The target is cytidine deaminase from Mycoplasma genitalium.

Target sequence: MKVNLEWIIKQLQMIVKRAYTPFSNFKVACMIIANNQTFFGVNIENSSFPVTLCAERSAIASMVTSGHRKIDYVFVYFNTKNKSNSPCGMCRQNLLEFSHQKTKLFCIDNDSSYKQFSIDELLMNGFKKS

Starting nanobody, numbered sequentially along the chain: EVQLVESGGGVVQPGGSLRLSCAASGFTISNSFMYWYRQAAGIERELIASIIPLDVTDYADSVKGRFTISRDNSENTMYLQMNSLRAEDTGLYYCVKEDIGPGFLEDIEHVWGQGTLVTVSS

Structure prediction before any mutation:
Amino acid sequence: MKVNLEWIIKQLQMIVKRAYTPFSNFKVACMIIANNQTFFGVNIENSSFPVTLCAERSAIASMVTSGHRKIDYVFVYFNTKNKSNSPCGMCRQNLLEFSHQKTKLFCIDNDSSYKQFSIDELLMNGFKKS
Amino acid sequence: EVQLVESGGGVVQPGGSLRLSCAASGFTISNSFMYWYRQAAGIERELIASIIPLDVTDYADSVKGRFTISRDNSENTMYLQMNSLRAEDTGLYYCVKEDIGPGFLEDIEHVWGQGTLVTVSS
């Protein structure tokens, strides 16, 4: 199945500018597709505690508040020079809560290179074995 | 039927201002992916301004600080406020709607207006 990643990346590059990252300046944006609708999130850093909200959880909040609970696609755009970025274990577990067997995750680096994962593939390096 | 109709183009002197309108019918513009493109003679169409869900906006460097995209949901109309116009802003201006169609993974639906001409000359 082919995804129009060029279009997806175009939108994420606009949204990522809204990330609140005064401490790290590492901006992340997420787009969730549920029921042919789009839901966006960005990371929101906090100075006082490790209460930073990741882009994925921010997008989930938007999706759920809008009345949707079943993720079809997740696109996470990492505006950083690091390669092979992926959601952290907490965000992976949050995504799994609303995922199904056909849910797909795309992790997109700032040079537009990407990797596609099933949710289960991401969790095999994290929570499932712990 | 989804339609977009541009208006507000015309002849203006350098440094002048124009406000373009894009009246939409057949859909609600709130939370839509919409854009302004322009095309000068002999040049490919250039994306100049974007407004997407949550009213997130972006601009080409060539117009940033001079042009402002907005929309009025009660009039179902998108606008482009063009200030400090320059000769190189001359061209045909199009509004565009993009949306996730039934096969969004491979195809993005596009609806284009007919365009409105802007001429910046002394």

Every structure and outcome here is predicted; none is measured.

The first candidate carries V56W and E106S, and its predicted recognition of the target is poorer than that of the parent sequence. In CDR2, Val56 lies against target Met14, Ile15 and Arg18, and the bulkier tryptophan loses Met14. In CDR3, Glu106 rests on target Lys2, which serine only grazes. Either loss could be responsible.

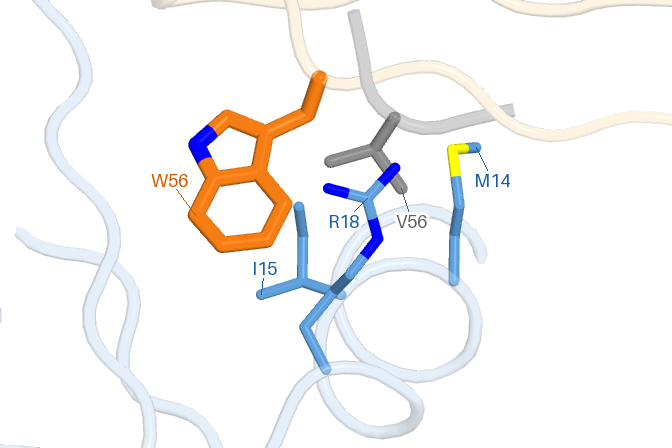
V56W beside target Met14, Ile15 and Arg18, with the old side chain gray, the new one orange and target residues blue. These views use one predicted model apiece and draw its polar contacts as dashes; some don't hold up in repeat predictions, and the text doesn't count them.

Status of D55G with I108L: predicted affinity greatly diminished versus the parent sequence. The backbone of CDR2 Asp55 normally hydrogen-bonds to target Arg18, while CDR3 Ile108 covers target Asn4 and Trp7. The candidate cannot be placed reliably. Glycine may loosen its loop, or leucine's different branching may fit badly.

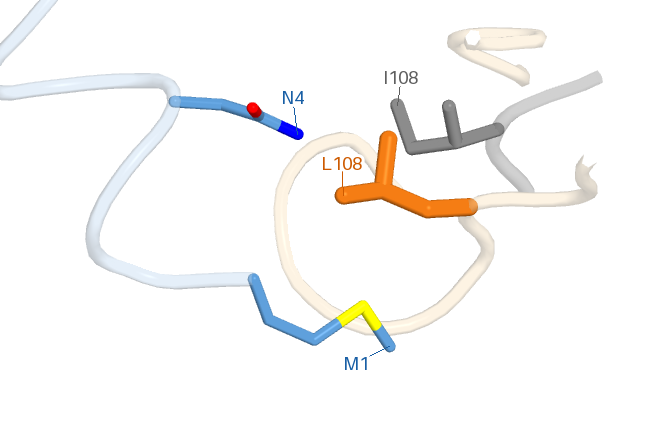
I108L with target Met1 and Asn4, the old binder laid onto the new pose.

What I52L produces in the model is much weaker binding. CDR2 Ile52 fits against Gln11, Met14 and Ile15 on a target helix, and with leucine no dependable complex forms. Since the two side chains match in size and hydrophobicity, shape seems to matter in this pose.

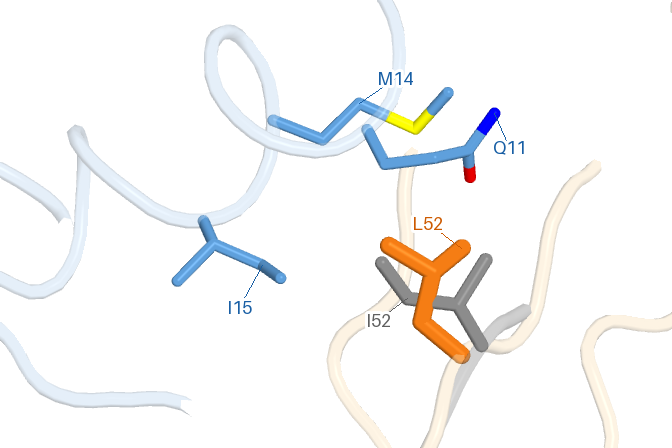
I52L with target Gln11, Met14 and Ile15.

Given I52N and E98Q, the model expects diminished binding. Asn52 only skims target Gln11 and Ile15. CDR3 Glu98 has a salt bridge to target Lys10 and a hydrogen bond to Trp7, whereas neutral Gln98 simply leans on Trp7. The binder shifts, and the cost cannot be assigned to either edit alone.

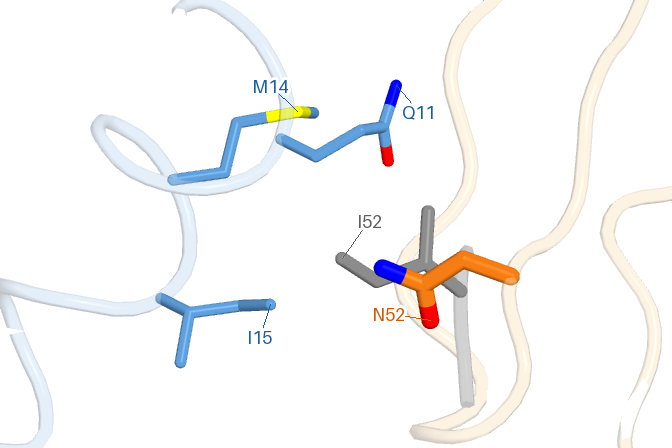
I52N with target Gln11, Met14 and Ile15.

The binder with V56I and I108A is a far weaker predicted hit than the parent sequence. Its position on the target becomes uncertain. Isoleucine may crowd the target helix around Met14 and Ile15, and alanine removes most of the side chain that meets target Asn4 and Trp7.

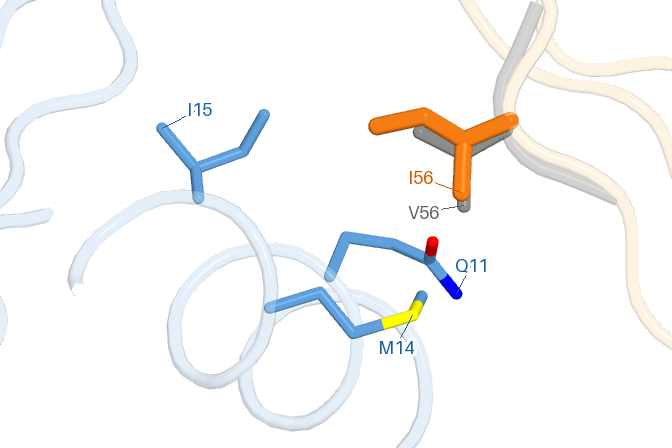
V56I with target Gln11, Met14 and Ile15, the old binder laid onto the new pose.

In the I52T variant, modelled recognition is far poorer than in the parent sequence. Threonine keeps isoleucine's branching but is shorter and polar, and no convincing pose emerges. Branching alone is apparently insufficient against target Met14 and Ile15.

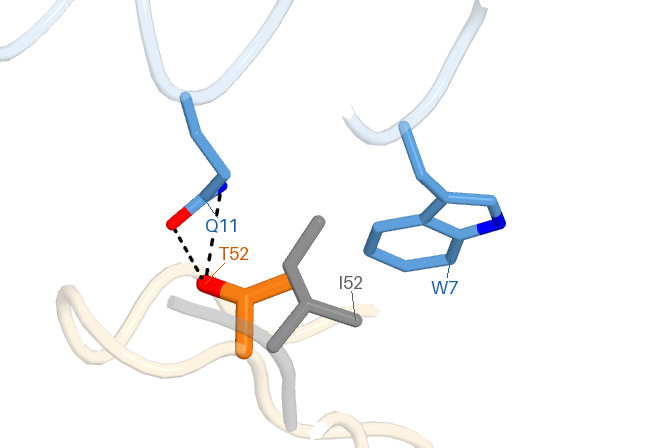
I52T with target Trp7 and Gln11, the old binder laid onto the new pose.

Status of F33L: computed affinity sharply diminished. CDR1 Phe33 sits among target Trp7, Gln11 and Phe40, and the leucine variant finds no secure placement. A flat ring probably fills this aromatic site in a way leucine cannot.

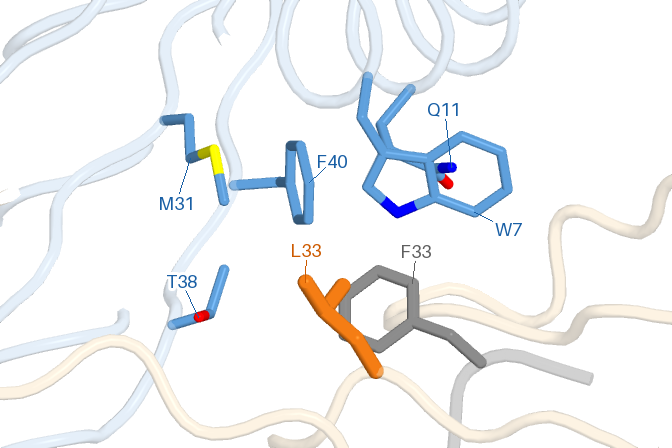
F33L with target Trp7, Gln11, Met31, Thr38 and Phe40.

What S50E produces is essentially unaltered predicted binding. This CDR2 position keeps its contact with target Met14 and adds a salt bridge to Lys10. Binder Tyr35, however, gives up target Lys10 and Gln11 for a hydrogen bond to Trp7, so gains and losses may cancel. The starting design remains the parent sequence.

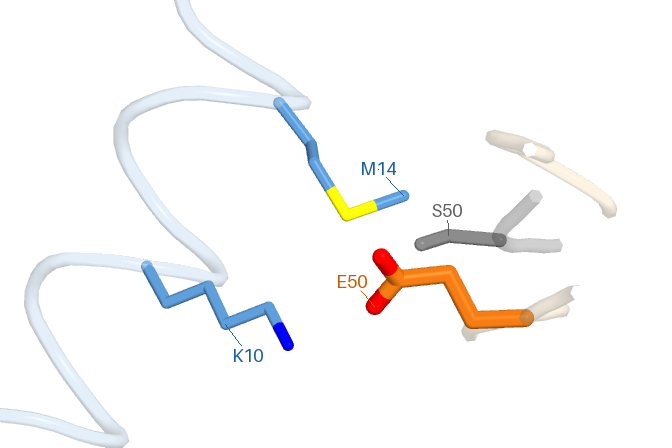
S50E with target Lys10 and Met14.

Given E98Q and I100F, the model expects improved binding. In CDR3, Ile100 touches only target Trp7, but Phe100 reaches Met31, Ile33, Asn36 and Thr38 and hydrogen-bonds through its backbone to Asn36. Gln98 gives up the salt bridge to target Lys10. The pose shifts toward the target's strands, where binder Asn31 hydrogen-bonds to Gln37 and pairs backbone to backbone with Thr38. The ring plausibly suits the hydrophobic Met31 and Ile33, although this candidate does not separate the edits. Both are carried forward.

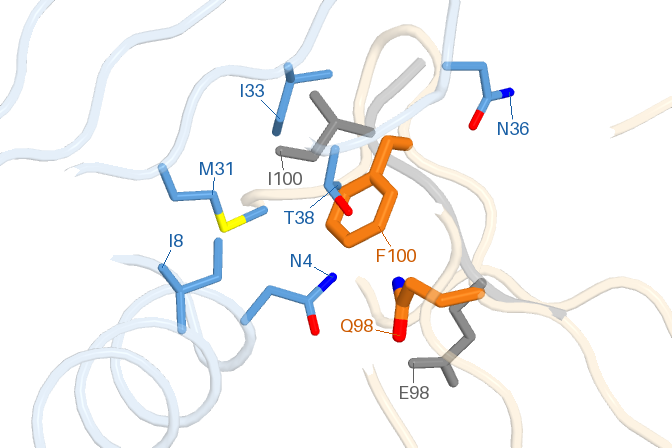
I100F and E98Q with target Asn4, Ile8, Met31, Ile33, Asn36 and Thr38, the old binder laid onto the new pose.

The binder with N31L is predicted to be a comparable hit to the new parent sequence. In CDR1, leucine loses the hydrogen bond to target Gln37 but still lies against Gln37 and Phe39 and keeps the backbone pairing with Thr38. The side-chain amide therefore seems dispensable. The edit is not kept.

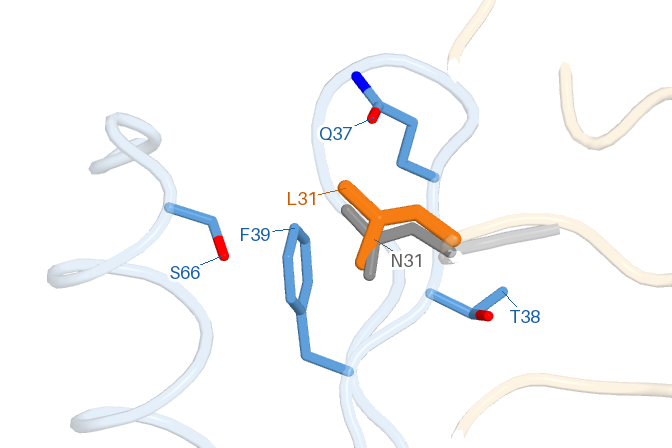
N31L with target Gln37, Thr38, Phe39 and Ser66.

In the F100S variant, predicted recognition is poorer than in the parent sequence. Small, polar serine holds no lasting contact with the target. The binder moves, and its Asn31 leaves target Gln37 and Thr38. With Gln98 unchanged, this suggests that the Phe100 ring anchors the pose on the strands.

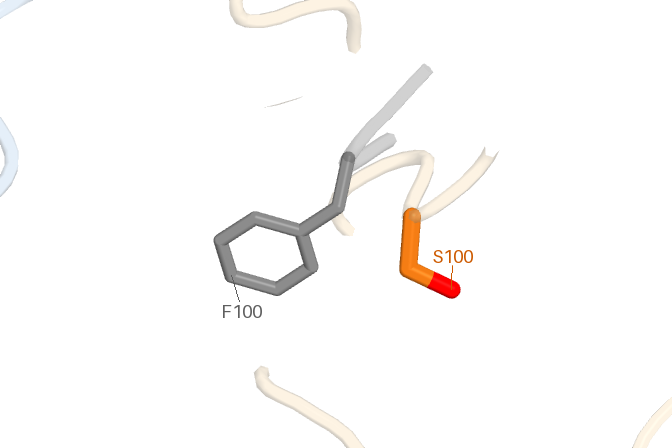
F100S with the old binder laid onto the new pose and no target residue near enough to draw.

Status of Y35F: expected affinity greatly diminished. Binder Tyr35, in CDR1, both touches and hydrogen-bonds to target Trp7, and phenylalanine keeps only the ring contact. The hydroxyl may matter in this parent, but the contacts do not fully explain so large a drop.

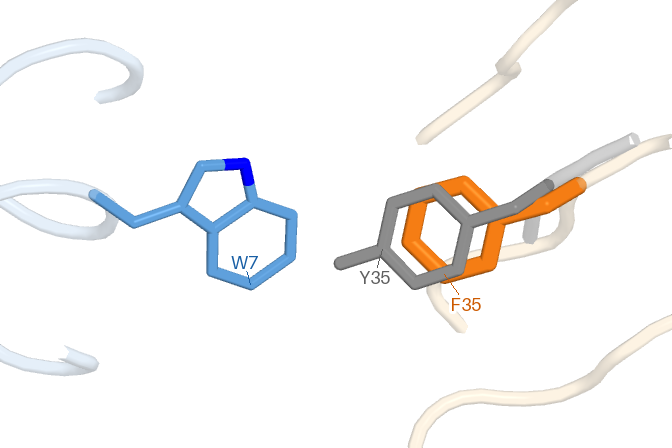
Y35F with target Trp7.

What I52N produces on its own is tighter predicted binding, and the edit joins the parent sequence. Ile52 at this stage lies against target Gln11 and Phe40, whereas Asn52 merely brushes Met14. The gains are elsewhere: binder Phe27 and Thr28 engage target Gln37, and Leu54 meets target Ile15. Isoleucine may support the original pose, where every candidate replacing it fares worse, yet hinder settling onto the strands. Binder Tyr35 also leaves target Trp7, so that hydrogen bond is not always needed.

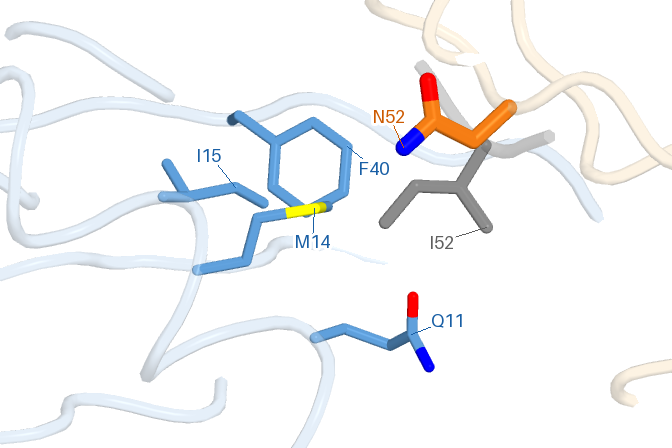
I52N with target Gln11, Met14, Ile15 and Phe40.

Given Q98E and F100I, which restore two starting residues, the model expects greatly diminished binding. Position 98 touches target Trp7 either way. Ile100 keeps Trp7 too, but loses target Met31, Ile33 and Asn36, and binder Phe27 and Thr28 release Gln37. Loss of the ring would agree with F100S, though the restored charge may contribute.

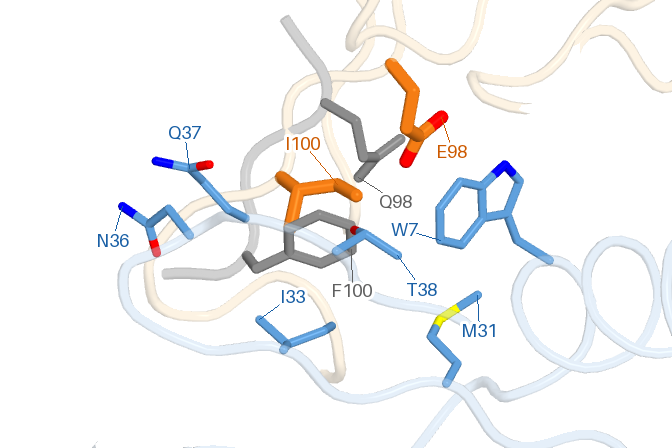
F100I and Q98E with target Trp7, Met31, Ile33, Asn36, Gln37 and Thr38.

The binder with E106Q is a stronger predicted hit than the parent sequence, and the edit is kept. Glu106 hardly reaches target Lys2 in this pose, while Gln106 rests on Met1 and hydrogen-bonds to the Lys2 backbone. An amide can donate a hydrogen bond where a carboxylate cannot, which may explain the better fit at the target's N-terminus.

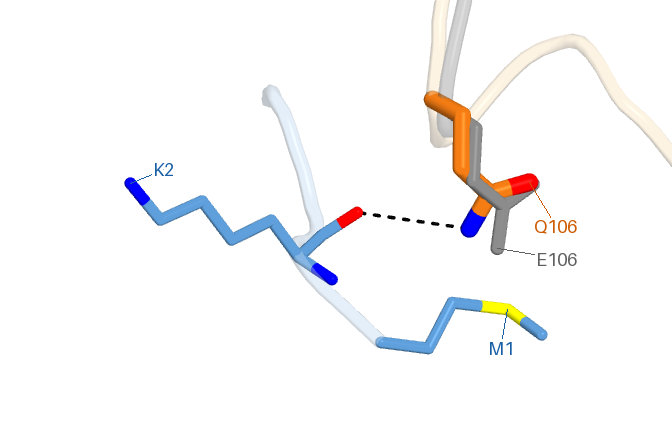
E106Q with target Met1 and Lys2.

In the K97Q variant, computed recognition is far poorer than in the parent sequence. CDR3 Lys97 hydrogen-bonds to both the side chain and backbone of target Asn36. With glutamine the model settles on no trustworthy arrangement, suggesting that lysine's reach or charge is needed.

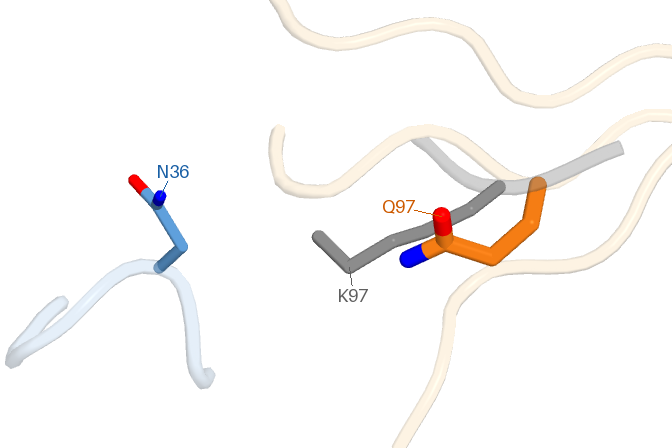
K97Q with target Asn36.

Status of F100W: predicted affinity slightly diminished, so Phe100 stays. Tryptophan keeps phenylalanine's contacts and adds target Ile8, Gln37 and a hydrogen bond to Thr38. Meanwhile, binder Phe33 loses target Met31 and binder Pro53 loses Thr38. The larger ring may gain its contacts at its neighbours' expense.

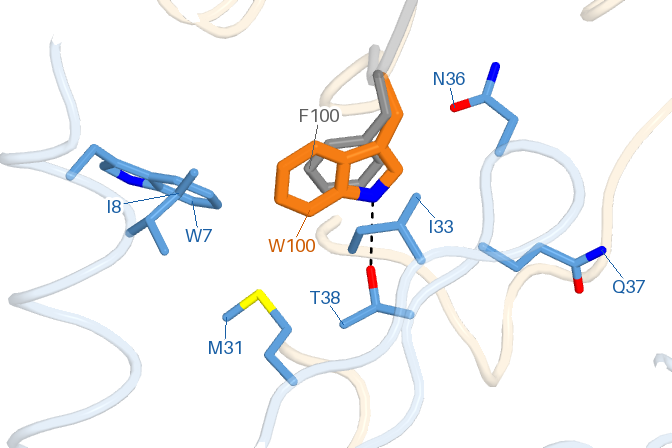
F100W with target Trp7, Ile8, Met31, Ile33, Asn36, Gln37 and Thr38.

The best design overall carries I52N, E98Q, I100F and E106Q. It is predicted to bind far better than the starting nanobody, with a confidently modelled interface.

Final sequence: EVQLVESGGGVVQPGGSLRLSCAASGFTISNSFMYWYRQAAGIERELIASINPLDVTDYADSVKGRFTISRDNSENTMYLQMNSLRAEDTGLYYCVKQDFGPGFLQDIEHVWGQGTLVTVSS

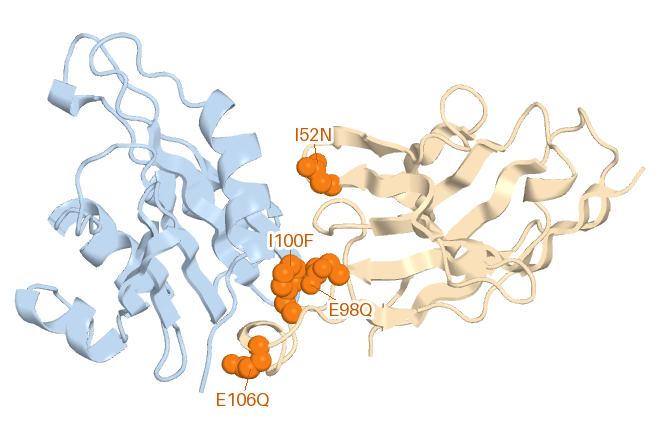
The whole final complex, with the target pale blue, the binder pale orange and side chains that differ from the start as orange spheres.

The predictions favor a binder that covers target Trp7 and the nearby strands with two aromatic side chains: Phe33 against Trp7, Met31 and Phe40, and Phe100 against Trp7, Met31 and Ile33. Around these, they favor hydrogen bonds to the target's Asn36–Thr38 stretch, supplied by Lys97, Asp99, Thr28 and the backbone at position 31, where asparagine and leucine serve about equally. A neutral amide at binder position 106 suits the target's N-terminus. Binder Phe104 and Leu105 add hydrophobic contact with target Tyr73 and Phe75, though no edit tests them.

Position 52 appears to depend on the pose, with isoleucine favored at the start and asparagine once Gln98 and Phe100 are present. The predictions disfavor leucine at 33, phenylalanine at 35, glutamine at 97 and a small side chain at 100, where tryptophan also costs a little. They give no reward for an added salt bridge or a larger ring when neighbouring contacts are lost in exchange.